Mutating an antibody Fv against a Bacillales histidine kinase

The target is a histidine kinase from Bacillales, possibly a single domain of it: MDKHTLLFQNLKWIKDYWAREATDSLKPTSDLIWSEYADSYKLLQQKLITREDQEAFQRIQNEIIKGVVHSFLVMIDGGDQLADDMRIDLIDVETKQSLKEHGALYEGFYAYLFDVEGINNRFDHRRKNDN

The starting Fv, with its heavy and light chains each numbered sequentially, is: VH: EVKLDETGGGLVQPGRPMKLSCVASGFDFSYFDMNWVRQSPEKGLEWVAQIHPKLSSYETYYSDSVKGRFTISRDDSKSSVYLQMNNLRVEDMGIYYCTGDESSEEYWGQGTSVTVSS VL: DVVMTQTPLSLPVSLGDQASISCRSSQSFELYPGHDLLRWYLQKPGQSPKVLIYKASKRESGVPDRFSGSGSGTDFTLKISRVEAEDLGVYFCSQETPPTITFGGGTKLEIK

Computed backbone of the complex, before any changes:
């Protein structure tokens, strides 16, 4: 697996983990010890009670975290005001190759997610139609 | 009552394929990560493969020892997870457990035995 | 590669004793403070492993409070305050370092 794909796979894993962790905190049995906002979760537990509500919440959390990861990669690619003061790269310390050498990281991550998540969405129609 | 029932194990010659199946009941299968974990006296417990639920796009992950030879899949309508094992090696021998987890809930099956011998 | 080292390999006890089992990871992996993806399992003879502790210190539902997990970073400990006959078996730890999961080699808790 090339280093770009490995990076993007791990970033997707982190995104999915936190969206799931937040959604699991909507369960009434959640201990909420990890959260600084236990009262806010308890309020939402009373309102977001169906699996459909929780799926919607999880999708929203995925979108927000994806936006944070995307914006972070834009910063590393030099696409925001930090580039006026410093230049940032991500390198593989063993090979010394820049992870930016094949193009912008944020574009690569977006394409990775589209390939993995977009393809799976298209294939869901085959499961519905197999009745 | 939660249940994970593995089937498909048995004796197989090196280089041959085998397919394991696991049928789940007693929990909401479509929201769970599903795994295969194997156990042998020489290597102990080893994670083999994972498949995420629909909300995480059914993404699959493999240990390095099985990449390219094994394929995990699931069918949520049958509450089932599968492991297609191709080009089996002696080092793949062991008891194969089906596991599922969501948040703080984690379930293990009783395992199915895979013997790879000439 | 992550290596999980458990000590001791065998722990003979008398019923009612306190027992302490160590798990050391070759790499520190913490997603966020309090999110050590470390689990403890008990495998009784002829059975599959059952989870006791997740996130290093949180007891699974139905696990007696005589089991406690502690530690962070690379060093983790499972303690049993008063060993009962039902606690005998092999204890494993595991750490998730995405996308992989790595198990320790096991610790056999057995009667003297």
């Amino acid at each position: 697996m090339d280093k770009h794909t490995l990076l993007f796979q791990n970033l997707k894993w982190i995104k999915d983990y936190w969206a799931r962790e937040a959604t699991d905190s909507l369960k009434p049995t959640s201990d909420l010890i990890w959260s600084e906002y236990a009262d806010s979760y308890k309020l939402l537990q009373q309102k977001l009670i169906t699996r459909e509500d929780q799926e919607a919440f999880q999708r929203i959390q995925n979108e927000i975290i994806k936006g944070v990861v995307h914006s972070f990669l834009v910063m590393i690619d030099g696409g925001d005001q930090l580039a006026d003061d410093m230049r940032i790269d991500l390198i593989d310390v063993e090979t010394k190759q820049s992870l930016k050498e094949h193009g912008a990281l944020y574009e690569g991550f977006y394409a990775y997610l589209f390939d993995v998540e977009g393809i799976n969405n298209r294939f869901d129609h085959r499961r519905k139609n197999d009745n | 009552e939660v249940k994970l029932d593995e089937t498909g194990g048995g004796l197989v010659q090196p280089g041959r394929p085998m397919k394991l199946s696991c049928v789940a009941s007693g929990f909401d299968f479509s929201y769970f990560d599903m795994n295969w974990v194997r156990q042998s006296p020489e290597k102990g417990l080893e994670w083999v493969a994972q498949i995420h639920p629909k909300l995480s796009s059914y993404e699959t992950y493999y240990s390095d020892s099985v990449k390219g030879r094994f394929t995990i899949s699931r069918d949520d309508s049958k509450s089932s997870v599968y492991l297609q094992m191709n080009n089996l090696r002696v080092e793949d021998m062991g008891i194969y457990y089906c596991t599922g987890d969501e948040s703080s809930e984690e379930y293990w099956g009783q395992g199915t035995s895979v013997t790879v011998s000439s | 590669d992550v290596v999980m080292t458990q000590t001791p390999l065998s722990l003979p006890v008398s019923l009612g004793d306190q027992a302490s089992i160590s798990c050391r990871s070759s790499q520190s992996f913490e997603l966020y403070p309090g999110h050590d993806l470390l689990r403890w399992y008990l495998q009784k003879p002829g059975q599959s492993p059952k989870v006791l502790i997740y996130k290093a210190s949180k007891r699974e539902s139905g696990v007696p409070d005589r089991f406690s997990g502690s530690g962070s970073g690379t060093d983790f400990t499972l303690k049993i305050s008063r060993v009962e006959a039902e606690d005998l078996g092999v204890y494993f730890c595991s750490q998730e370092t995405p996308p992989t999961i790595t198990f320790g080699g096991g610790t056999k808790l057995e009667i003297k």

Computation, not experiment, lies behind every structure and every effect on binding described here.

The first variant makes heavy S103H and light L37W, and is predicted to destabilize the complex. Heavy 103 leaves target D24 for Y17 and a hydrogen bond to E21, while the tryptophan keeps leucine's contact with target Y17 and adds a hydrogen bond. Elsewhere, heavy Y31 stops packing against target E55, and light K58 loses its salt bridge to target D31. The larger rings may gain locally by shifting the overall fit.

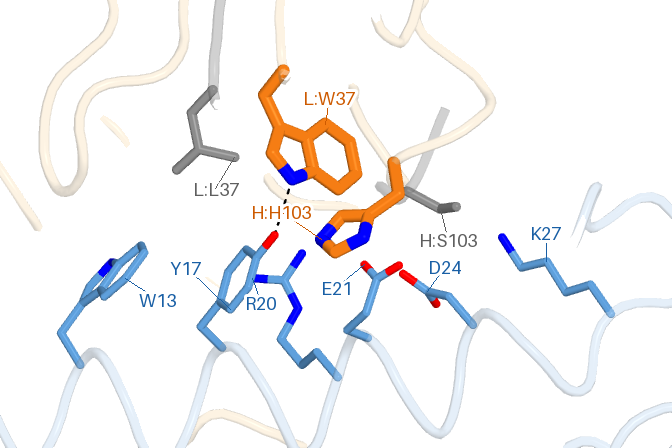
Heavy S103H and light L37W near target Y17, E21 and D24, with old side chains gray, new ones orange and target residues blue. Dashes in these pictures mark polar contacts in a single prediction; some don't hold up in repeat predictions, and the text doesn't count them.

With the starting design still the incumbent, heavy S56T, S57G and Y58R join light L31S. Predicted affinity is far lower. Originally, heavy S56 and S57 meet target D16, E117 and N120, and light L31 lies against target W13 and Y17. The variant cannot be placed reliably on the target, so there are no new contacts to explain the loss.

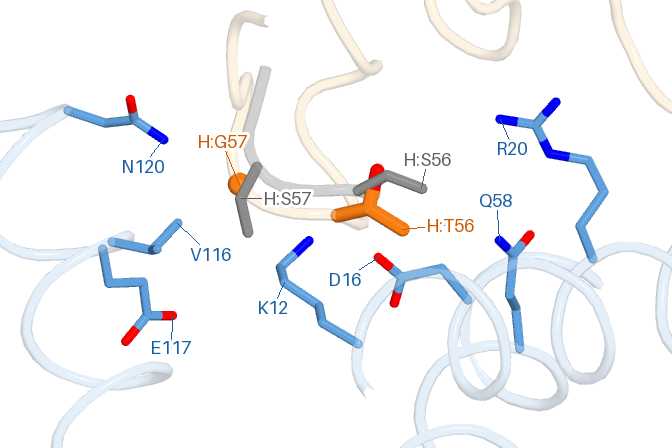
Heavy S56T and S57G near target D16, E117 and N120.

Heavy F32Y and S103T come with light H35L and P99L, and the predicted effect is positive. Light L35 gives up histidine's hydrogen bond to target Y17 and its contacts with E21 and W34, resting on the rings of Y17 and W18. Light L99 reaches target Q9 and W13, where proline only grazed N10. Heavy 103 stays against target D24, and heavy 32 still lacks a steady partner. Leucine against aromatic rings is a plausible source of the gain, though no mutation is isolated. All four pass into the new incumbent.

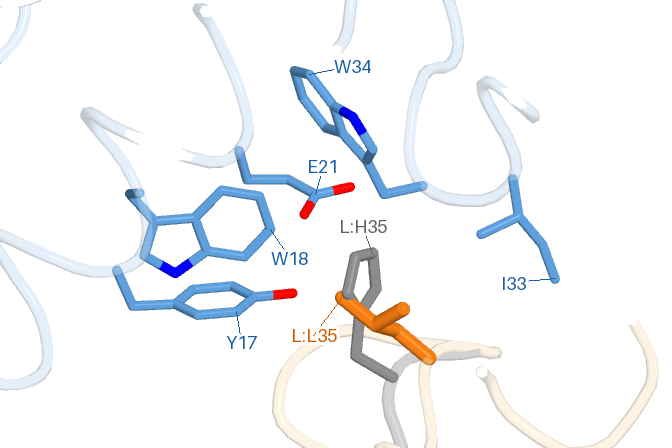
Light H35L among target Y17, W18, E21 and W34.

A variant with light K58N and L99F is expected to be a weaker binder. The short asparagine nearly loses target D31 and I33, which lysine's long side chain lay against. Phenylalanine keeps target Q9 and W13 and adds N10, but hydrogen bonds from heavy S56 and E59 to target K12 and Y112 disappear. Either lost reach or added bulk could be responsible.

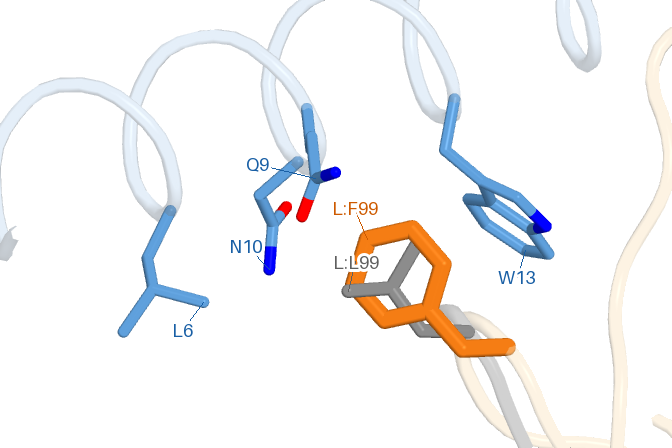
Light L99F beside target Q9, N10 and W13.

Combining heavy D28E and T103Y with light L31Q and Y32F lowers predicted affinity. Heavy 28 keeps its salt bridge to target R51, light 32 stays on target W18 and W34, and heavy Y103 adds target R20 to its D24 contact. Light Q31 trades target W18 for W13, bringing a polar amide among rings that may prefer leucine. Heavy S56 and E59 again lose their hydrogen bonds, so the cost may be spread out.

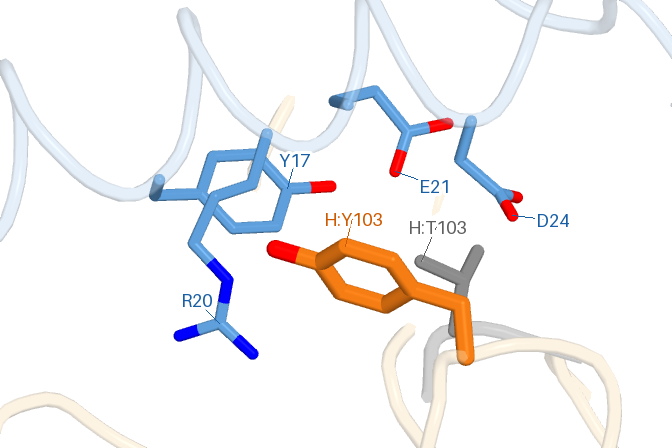
Heavy T103Y near target R20 and D24.

Heavy Y31S, together with light L35I, P98L and L99Y, is predicted to destabilize the complex greatly. Serine loses the tyrosine's packing against target R51 and E55 and its hydrogen bond to E55. Light 35 moves from target Y17 and W18 to W34, and light 99 from target Q9 and W13 to L6. The salt bridge from heavy E102 to target R51 also breaks. New hydrogen bonds, including one from the light L98 backbone to target W13, apparently cannot compensate.

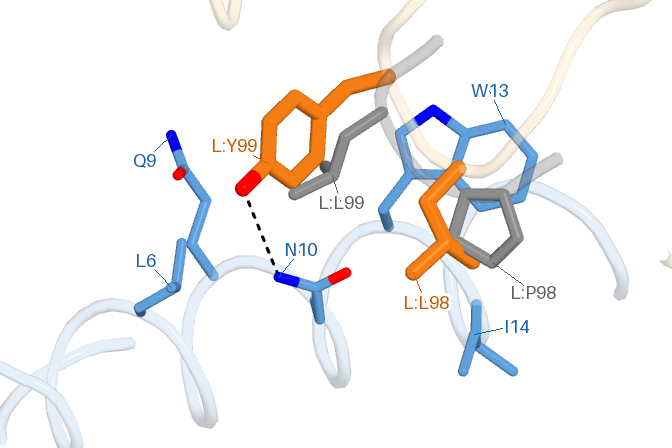
Light L99Y and P98L near target L6, N10 and W13.

Heavy T103D with light Y32F leaves predicted affinity about the same, and the incumbent stays. Aspartate sits against target D24 as threonine did, despite their like charges. Phenylalanine preserves the packing against target W18 and W34, suggesting that the ring at light 32 matters more here than the hydroxyl.

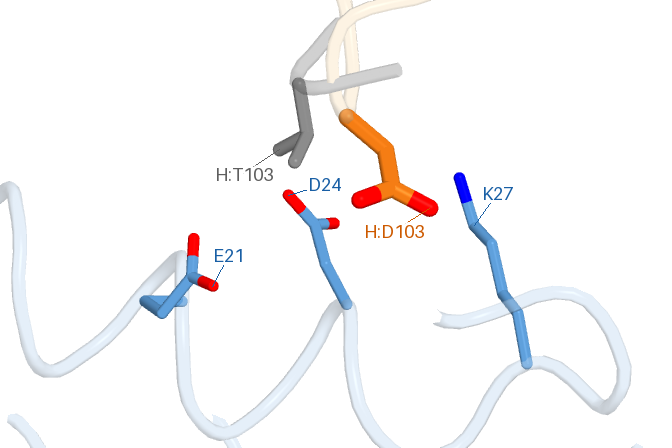
Heavy T103D beside target E21, D24 and K27.

For heavy L55N and S57Y, the predicted effect is neutral, and neither is kept. Asparagine replaces leucine's packing against target E55 and Q58 with a hydrogen bond to Q58. Tyrosine retains target E117, adding N121 and a backbone hydrogen bond to N120, while heavy S56 loses its bond to target K12. Gains and losses seem to cancel.

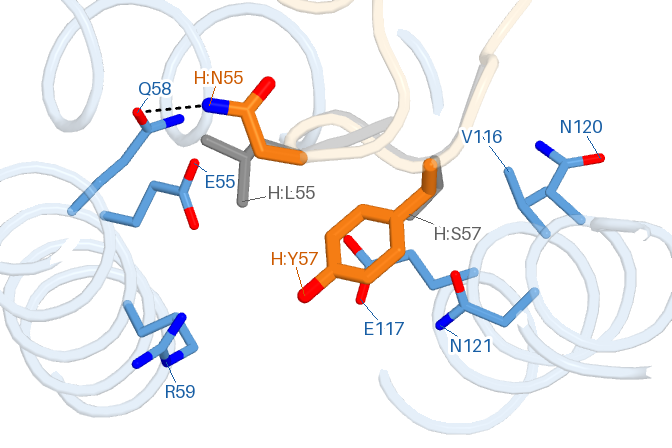
Heavy S57Y and L55N near target Q58, E117, N120 and N121.

Pairing heavy T103K with light K58R is expected to give a binder of similar strength, so the incumbent is unchanged. The new lysine keeps target D24, reaches Y17 and forms a salt bridge with E21. The arginine holds target D31, but both it and light K55 lose target I33. An added salt bridge need not improve the interface as a whole.

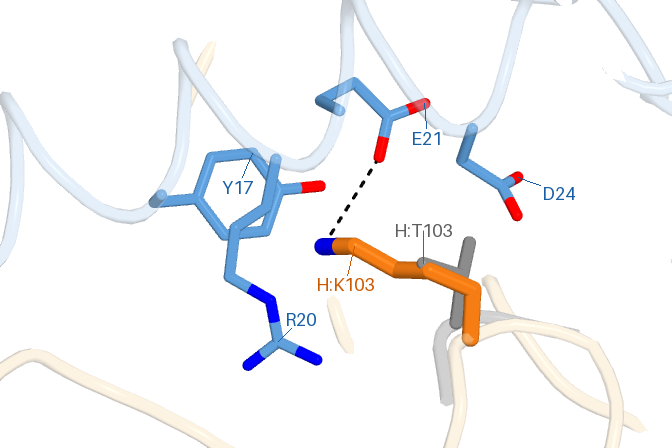
Heavy T103K near target Y17, E21 and D24.

Heavy H52Q accompanies light Y32F, L35H and L99P, and the predicted effect is strongly negative. Heavy 52 is marginal to the interface with either side chain. Restoring histidine at light 35 trades target Y17 for E21 and W34, and restoring proline at light 99 gives up target W13. Light F32 loses target W34, while light K55 loses target D31 and I33. This fits a benefit from the earlier leucines, without separating them from the other mutations.

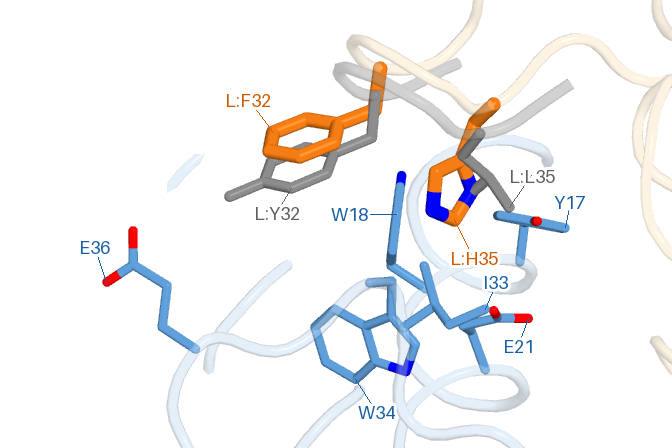
Light L35H and Y32F among target Y17, W18 and W34.

With heavy D33N and light P98G, predicted affinity is essentially unchanged, and the variant is set aside. The salt bridge from heavy 33 to target R20 becomes a hydrogen bond, but heavy D101 takes up the charge pairing, which may cushion the change. Glycine exchanges proline's packing against target N10 and W13 for a backbone hydrogen bond to W13.

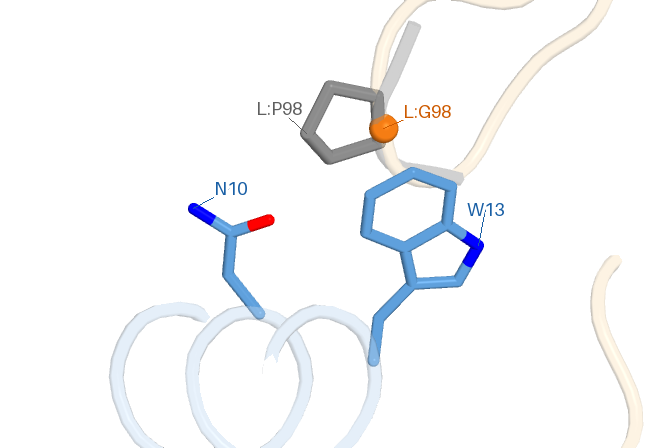
Light P98G beside target N10 and W13.

Heavy D33N, now paired with light L99G, is predicted to stabilize the complex. The contacts do not explain why. Asparagine only brushes target R20 where aspartate made a salt bridge, and glycine only skims target W13 where leucine lay against Q9 and W13. Glycine might relieve crowding or let the loop relax, but it is not tested alone. Both mutations enter the incumbent.

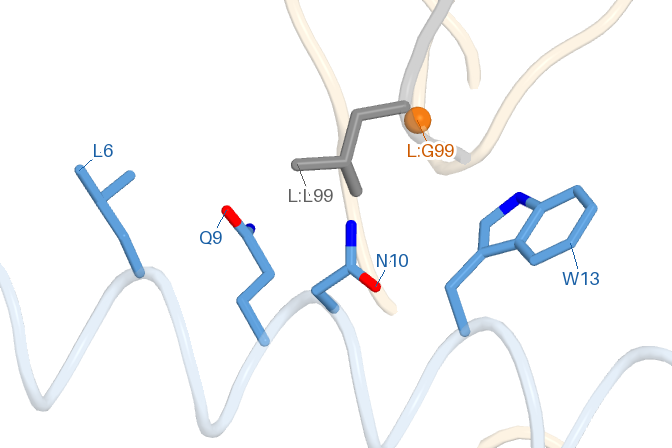
Light L99G near target Q9 and W13.

A variant carrying heavy Y31Q and N33Q with light Y32R and L37I is expected to be a much weaker binder. Heavy Q31 still hydrogen bonds to target E55 but loses the ring's packing against R51 and E55. Light R32 stays on target W18 and W34, swapping a hydrogen bond to E36 for one to the W34 backbone. Heavy Q33 engages target R20, and light I37 retains target Y17. Removing the tyrosine rings may cost more than these polar contacts return.

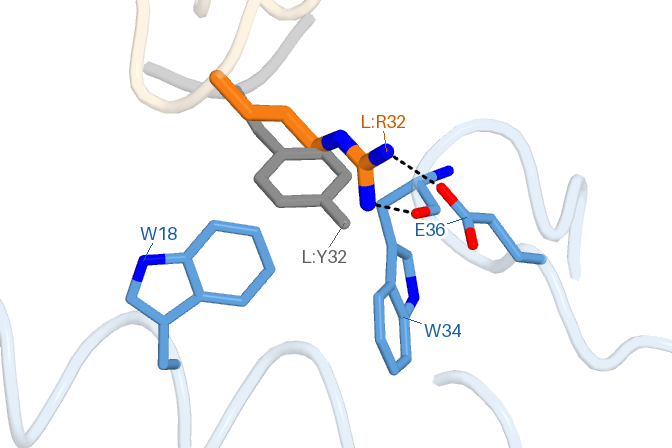
Light Y32R beside target W18, W34 and E36.

Heavy Y31K and E102S with light Y32G and E96P lower predicted affinity sharply. Heavy K31 leaves target R51 and E55 for a hydrogen bond to Q54, and heavy S102 forfeits the salt bridges to target K27 and R51. Light G32 loses target W18, W34 and E36, and light P96 loses target W13. Charge pairing and aromatic packing go together, so their shares of the loss are unknown.

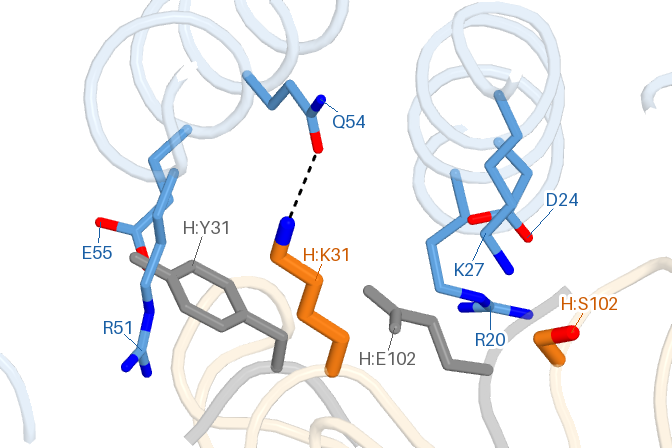
Heavy Y31K and E102S near target K27, R51, Q54 and E55.

For heavy Y58I with light L37M, the predicted effect is large and negative. Isoleucine loses tyrosine's contact with target N120, methionine stays on target Y17 as leucine did, and heavy T103 shifts from target D24 to E21. These modest changes do not fully account for so large an effect.

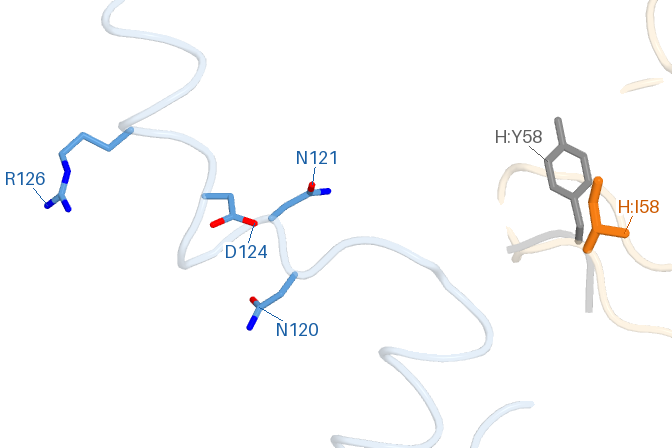
Heavy Y58I near target N120, N121 and D124.

The best design overall is the incumbent carrying heavy F32Y, D33N and S103T and light H35L and P99G. Its predicted affinity is far higher than that of the start, and its interface is modelled with moderate confidence. Its sequence is: VH: EVKLDETGGGLVQPGRPMKLSCVASGFDFSYYNMNWVRQSPEKGLEWVAQIHPKLSSYETYYSDSVKGRFTISRDDSKSSVYLQMNNLRVEDMGIYYCTGDETSEEYWGQGTSVTVSS VL: DVVMTQTPLSLPVSLGDQASISCRSSQSFELYPGLDLLRWYLQKPGQSPKVLIYKASKRESGVPDRFSGSGSGTDFTLKISRVEAEDLGVYFCSQETPGTITFGGGTKLEIK

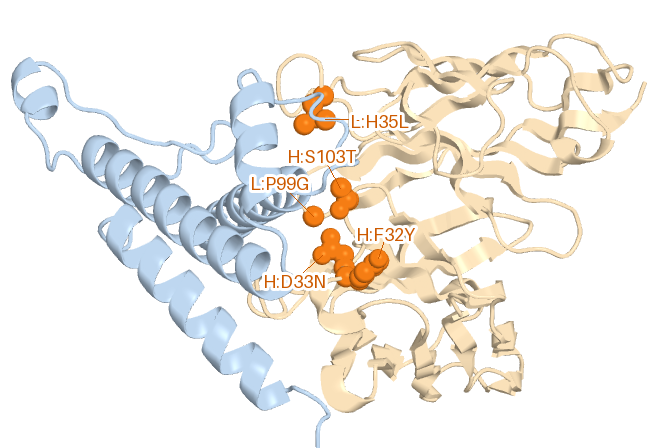
The whole final complex, with the target pale blue, the binder pale orange and side chains that differ from the start as orange spheres.

The predictions favor a binder that covers the target's aromatic W13, Y17, W18 and W34 with well-fitted, largely nonpolar side chains. That means leucines at light 31, 35 and 37 and a ring at light 32, with light E96, light P98 and heavy Y61 against target W13. They also favor keeping tyrosine at heavy 31, against target R51 and E55, and at heavy 58, against target N120. Complementary charges complete the modelled interface: acidic heavy D28, E59, D101 and E102 meet target K12, R20, K27 and R51, and basic light K55 meets target E21 and D31.

Heavy 103 appears to accept threonine or either charge, heavy 33 can do without its acid, and light 99 needs no side chain. The predictions weigh against aromatic residues at heavy 103 or light 99, against replacing light L31 or L37, and against giving up the rings at heavy 31, heavy 58 or light 32, even when new hydrogen bonds appear. Because every variant changes several positions, each of these preferences is an inference from combinations.